The target is a DUF211 domain-containing protein from Halobacteria, possibly a single domain of it.

Target sequence: MAPIRRLVLDVLKPHSPSTVEFAREVAASTGVAGVNTTLLETDREVQNLRIIAEGEDIDVDEVERRIGDLGGTVHSIDEVVAGERLVEYRDQPQDWSPS

Starting nanobody, numbered sequentially along the chain: QVQLVESGGGLVQAGGSLRLSCAASGRTSSIKGNAWFRQAPGKEREFVAAVNWDGSTNYADSVKGRFTISRDNAKNTVFLQMNSLKPEDTAVYYCAAMKAPLLGRRPRWYHYWGQGTQVTVSS

Predicted starting complex, target first:
């Protein structure tokens, strides 16, 4: 079974606990080597985070469980990279140069 | 997996009242938050009111005191009671639902949407 190497999550959370706590908790998950957590948007009741986790064999269920334990909800899984080779997403066609 | 159907829109004179309903069907147990949004011609879709599964609510400042959102969990139906209507309330009203138990104001946080019901308030 191919390992999960990168996981990009769109997460909705209440204002507490903090973005820092979410980052630390996800980083503690089995198979996660590093985490970037970015606050995308907030309103009076909701914070929207992008959580990027990278590792050699991420335990996705544990990541989602830890987010849920903090009161977060995974709104969507926006990117998954699986396998031994990292395949990058190309998000702008102007980077395409066939020459 | 979740379908939302609005009803109750129509034409009403300023100062009047309307009650909108939003019936949910399908996997409704996944719904933890409900909201109403509205969109007038040429404007962006705007938040009107939200209700959490625990009964807590949040309202846009422009409708506070005039509109009441409520939810009948037994019927999987969300209501918007609109009193003291003004011409500026004229819009297509959309019900929306999301899995998060939050009172979010952003349309993009809502997974499920109805097709909308027209409310027209004449002066």
């Amino acid at each position: 079974m191919a390992p999960i190497r990168r996981l990009v999550l769109d997460v909705l959370k209440p204002h507490s606990p903090s973005t820092v706590e979410f980052a630390r908790e996800v980083a503690a998950s089995t198979g996660v080597a590093g985490v970037n957590t970015t606050l995308l948007e907030t309103d009076r009741e909701v914070q929207n985070l992008r959580i990027i986790a990278e590792g050699e064999d991420i335990d996705v269920d544990e990541v989602e469980r830890r987010i849920g334990d903090l009161g977060g909800t995974v709104h969507s899984i926006d990117e998954v990279v699986a396998g031994e080779r990292l395949v990058e997403y190309r998000d702008q066609p102007q980077d395409w140069s066939p020459s | 997996q979740v379908q939302l159907v609005e009803s109750g829109g129509g034409l009403v004179q300023a100062g009047g009242s309307l009650r909108l309903s939003c019936a949910a069907s399908g996997r409704t147990s996944s719904i933890k938050g409900n909201a109403w949004f509205r969109q007038a011609p040429g404007k962006e879709r705007e938040f009107v009111a939200a209700v959490n599964w625990d009964g807590s609510t949040n309202y846009a400042d422009s409708v506070k005191g005039r509109f009441t959102i409520s939810r009948d969990n037994a019927k999987n139906t969300v209501f918007l009671q609109m009193n003291s209507l003004k011409p500026e309330d004229t819009a297509v009203y959309y019900c929306a639902a999301m899995k998060a138990p939050l009172l979010g104001r952003r349309p993009r946080w809502y997974h499920y949407w109805g097709q909308g019901t027209q409310v027209t308030v004449s002066s």

All structures and binding effects here are inferred by computation, and none has been measured.

## Positions 58, 103 and 108

What do the swaps N58M, L103I and R108L do to the starting design, our first template?

The variant scores far below it and cannot be placed reliably on the target. In the template, N58 in CDR2 grazes target E45, and L103 in CDR3 rests against it. R108, also in CDR3, forms a salt bridge with target D10 and hydrogen bonds with N48 and the H75 backbone. Leucine cannot supply that charge, a plausible cost, but the three swaps are not separated.

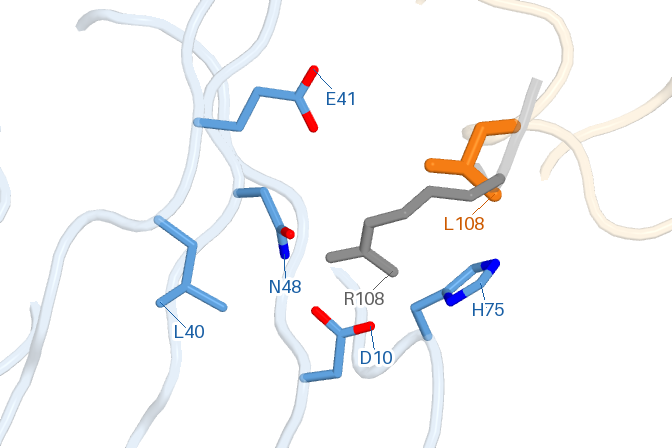
R108L near target D10, E41, N48 and H75, with the old side chain gray, the new one orange and target residues blue. Each close-up shows one of several predicted models, with close polar atoms joined by dashes; the discussion ignores those that don't recur across predictions.

## An acid at 108

How does R108D fare alone?

It is expected to reduce affinity sharply, and no dependable binding arrangement emerges. Aspartate is much shorter than arginine and would bring negative charge toward target D10. This acidic patch probably needs a long, positive partner.

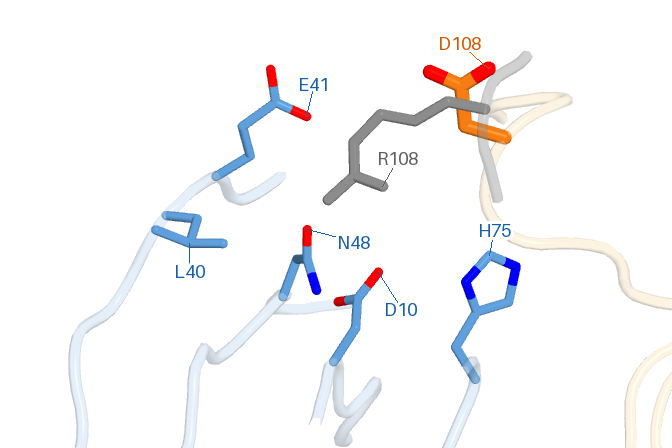
R108D beside target D10, E41 and N48.

## A ring at 102

What follows from L102F in CDR3?

The variant falls far below the template, with its placement uncertain. L102 nestles among target L12, K13, P14 and V46. Phenylalanine is also hydrophobic, so the difficulty may lie in fitting a broad, rigid ring there.

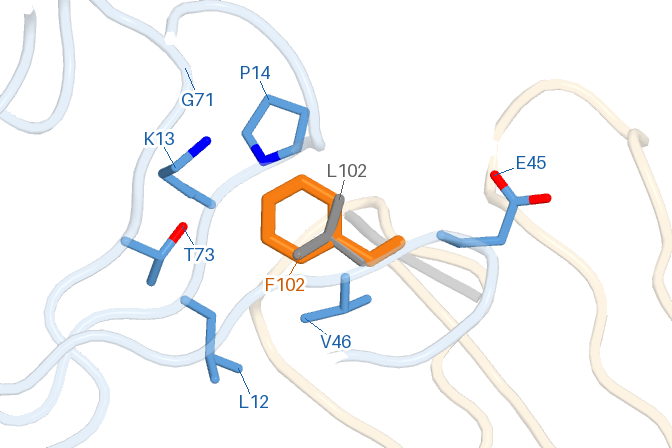
L102F among target L12, K13, P14 and V46.

## Leucines at 58, 98 and 105

How do N58L, M98L and R105L perform together?

Predicted affinity drops steeply, and the complex is left undefined. N58 only skims target E45, as M98 in CDR3 does L12. R105 is more involved, lying against target D43 and hydrogen bonding to it through the backbone, though it is also near the like-charged R44. Leucine may suit that polar spot poorly, but any of the swaps could be responsible.

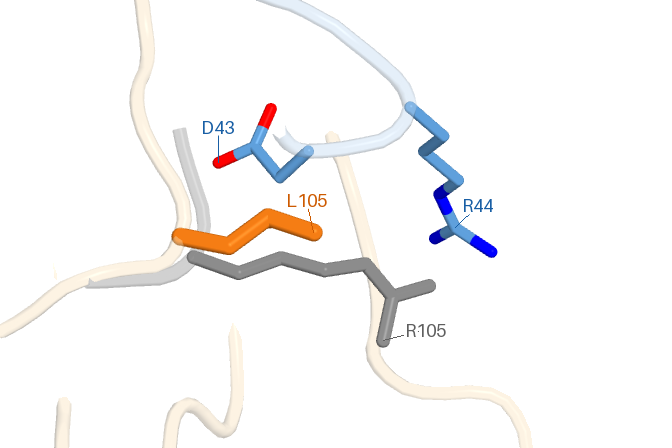
R105L next to target D43 and R44.

## A side chain at 104

What happens with G104F in CDR3?

It scores far below the template and yields no trustworthy complex. G104 makes only glancing contact with target D43 and V46. A ring might crowd them, or the loop may need a backbone shape that glycine adopts most easily.

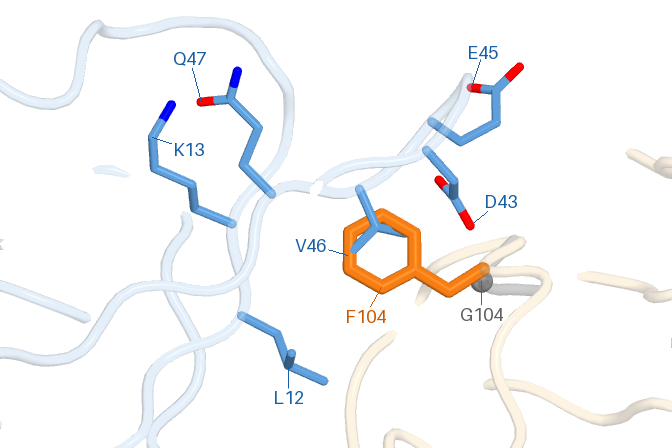
G104F, laid onto the earlier design's pose, near target D43, E45 and V46.

## Positions 103, 105 and 109

What is the effect of combining L103F, R105E and W109H?

A large loss of affinity is expected, with no clear docking position. In the template, L103 meets target E45, R105 meets D43, and W109 in CDR3 spreads across L12, E41, D43, V46 and N48. Histidine offers much less surface than tryptophan, and glutamate would put an acid beside D43. Either could hurt, as could the ring at 103.

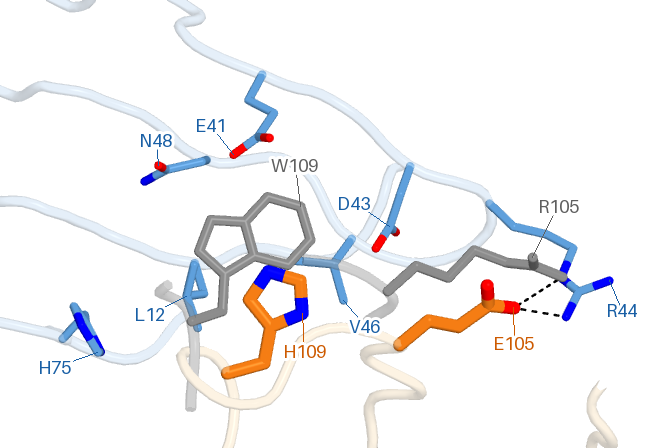
W109H and R105E with target L12, E41, D43, R44, V46 and N48.

## Branching at 100

Where does A100I in CDR3 land?

Far below the template, without a credible fit to the target. The methyl group of A100 sits against target L12 and T73, and there may be no room for branched isoleucine.

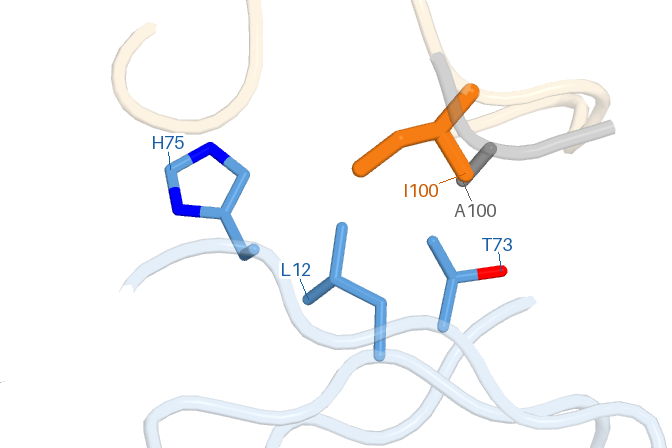
A100I by target L12, T73 and H75.

## Threonine at 105

What does R105T do?

It is expected to enhance affinity, and the variant becomes the template. T105 keeps arginine's close contact and backbone hydrogen bond with target D43, adds another hydrogen bond to it, and removes the positive charge near R44. A short, neutral hydroxyl side chain seems well matched to these oppositely charged neighbors.

Elsewhere, binder R106 gains a hydrogen bond to the target T42 backbone. The gain comes despite the loss of framework D61's salt bridge with target R44 and of A100's contact with L12.

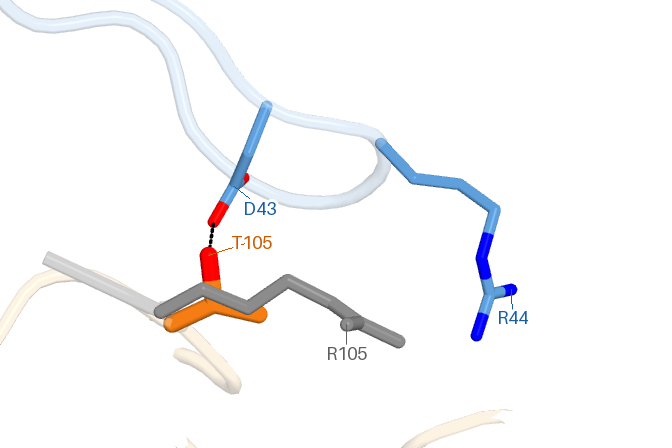
R105T alongside target D43 and R44.

## A different ring at 109

How does W109F compare with the new template?

It scores far lower, and its position on the target is unresolved. Here W109 covers target L12, E41, D43, V46 and N48 and also hydrogen bonds to N48. Phenylalanine is smaller and lacks the ring NH, so tryptophan's breadth, its hydrogen bond or both probably matter.

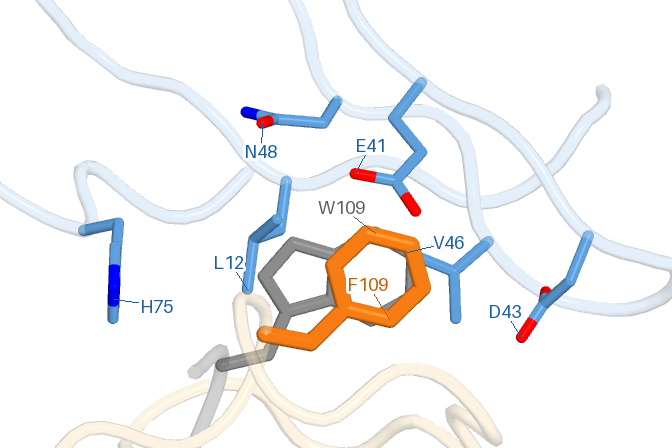
W109F facing target L12, E41, D43, V46 and N48.

## Asparagine at 101

What comes of P101N in CDR3?

The variant scores above the template and replaces it, keeping T105. Proline and asparagine both just brush target T73, so local contacts do not explain the gain. Further along CDR3, H111 acquires a hydrogen bond to target H75, perhaps because removing proline lets the loop settle differently.

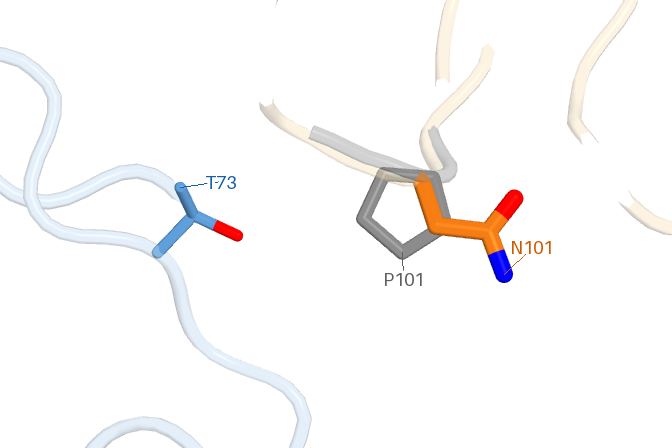
P101N near target T73.

## Valine at 102

What does L102V change?

Affinity is expected to fall greatly, and no convincing complex forms. Valine is shorter than leucine and branches nearer the backbone, so it may fail to fill the space among target L12, K13, P14 and V46.

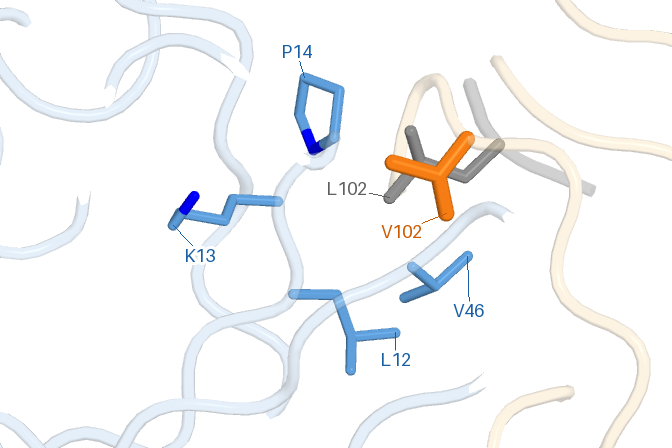
L102V with target L12, K13, P14 and V46.

## Methionine at 102

And how does L102M fare?

This variant also scores far below the template, although it can be placed on the target. M102 still reaches target L12, K13 and V46 but loses P14, and binder W109 loses its hydrogen bond to N48. With phenylalanine, valine and methionine all disfavored, the site appears to select leucine's shape, beyond simple hydrophobicity.

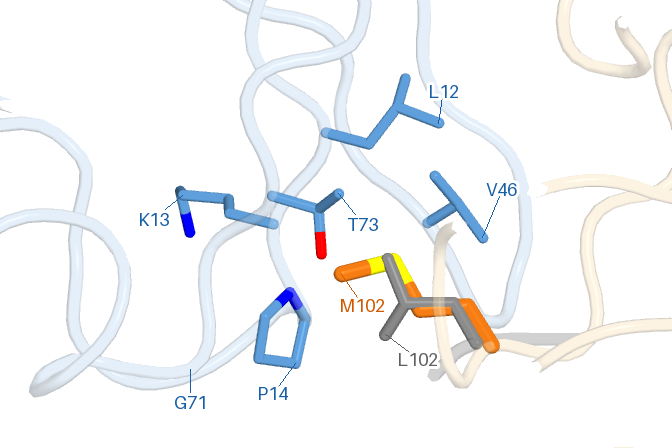
L102M amid target L12, K13, P14 and V46.

## Positions 99, 106 and 110

What results from K99S, R106N and Y110T, all in CDR3?

Together they are expected to reduce affinity severely, leaving the binding arrangement in doubt. K99 hardly reaches target T73, and Y110 has no consistent target contact. R106 lies along target E41, forms a salt bridge with it and hydrogen bonds to the T42 backbone. Short, neutral asparagine cannot keep that salt bridge, making it the likeliest cause, though the other swaps could disturb the loop.

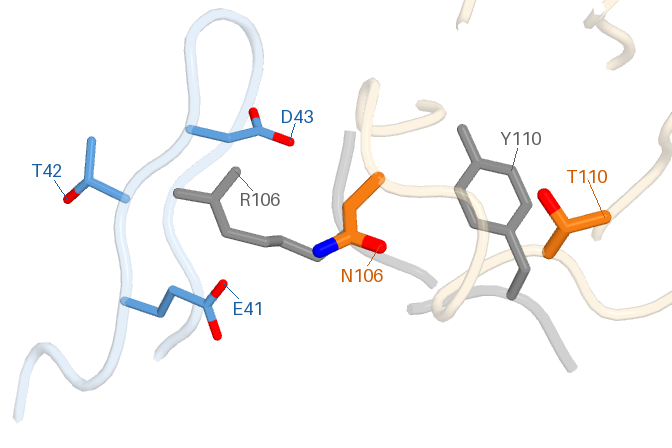
R106N and Y110T, with target E41, T42 and D43.

## Positions 58, 99 and 108

How does the combination of N58L, K99R and R108I score?

Far below the template, despite some new contacts. L58 now leans on target R44, and R99 hydrogen bonds to the backbone of V74 and H75. Binder W109 trades its hydrogen bond with N48 for one with D43.

I108 keeps the backbone bond to H75 but gives up arginine's salt bridges with D10 and E41 and its hydrogen bond with N48. This swap is not isolated, but every variant lacking R108 does badly, suggesting that those interactions outweigh the additions.

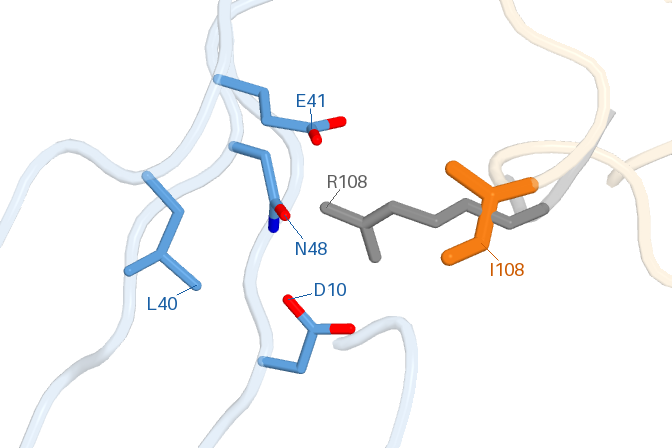
R108I close to target D10, E41 and N48.

## An acid at 104

What is the outcome of G104D?

Predicted affinity is greatly reduced, with no reliable placement. Glycine lightly touches target D43 and V46, and aspartate could be repelled by D43. Since neutral phenylalanine also fares badly, limited room or a need for glycine's flexibility is the more general explanation.

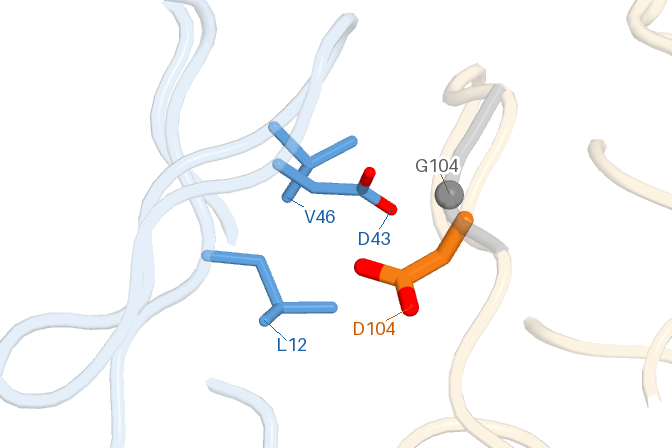
G104D near target L12, D43 and V46.

## Positions 53, 103 and 111

What do W53V, L103V and H111D do together?

They are expected to enhance affinity, and all three are carried forward. Position 53 in CDR2 has no lasting target contact before or after, and V103 rests against target E45 as leucine did. D111 retains a hydrogen bond to target H75 but loses histidine's packing and its bond to that residue's backbone. Binder R108 also loses its backbone bond to H75. Aspartate is a good acceptor for a histidine NH, but the contacts do not explain the improvement, and no single swap can be credited.

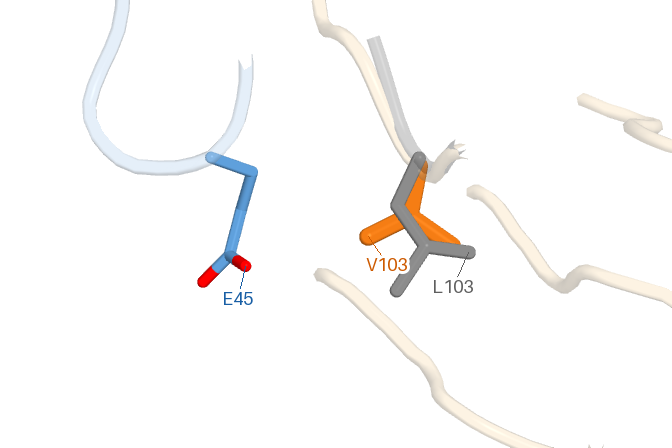
L103V against target E45.

## The resulting design

The best design carries W53V, P101N, L103V, R105T and H111D. It scores far above the start, and its interface is predicted with confidence.

Final sequence: QVQLVESGGGLVQAGGSLRLSCAASGRTSSIKGNAWFRQAPGKEREFVAAVNVDGSTNYADSVKGRFTISRDNAKNTVFLQMNSLKPEDTAVYYCAAMKANLVGTRPRWYDYWGQGTQVTVSS

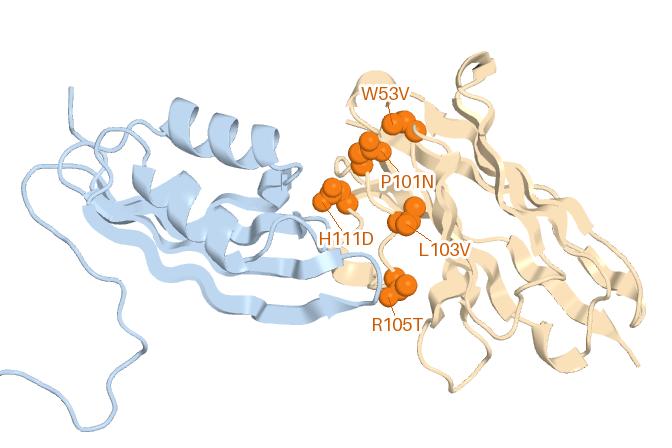
The final complex, with the target pale blue, the binder pale orange and side chains that differ from the start as orange spheres.

## What this target wants

The predictions favor an interface carried by CDR3, with a closely fitted hydrophobic center. They favor leucine at 102 against target L12, K13, P14 and V46, and tryptophan at 109, spanning L12, E41, D43, V46 and N48 and hydrogen bonding to N48. Small residues suit the nearby positions: alanine at 100, against L12 and T73, and glycine at 104.

For the target's acids, they favor arginine at 108, paired with D10 and E41, and probably at 106, paired with E41. At 105, where target D43 adjoins R44, neutral threonine is preferred to arginine. Asparagine is preferred to proline at 101. Valine at 103 by E45 and aspartate at 111 by H75 are compatible, though their individual value is unknown.

The predictions argue against enlarging 100 or 104, reshaping 102, shrinking 109, or removing the positive charge at 108.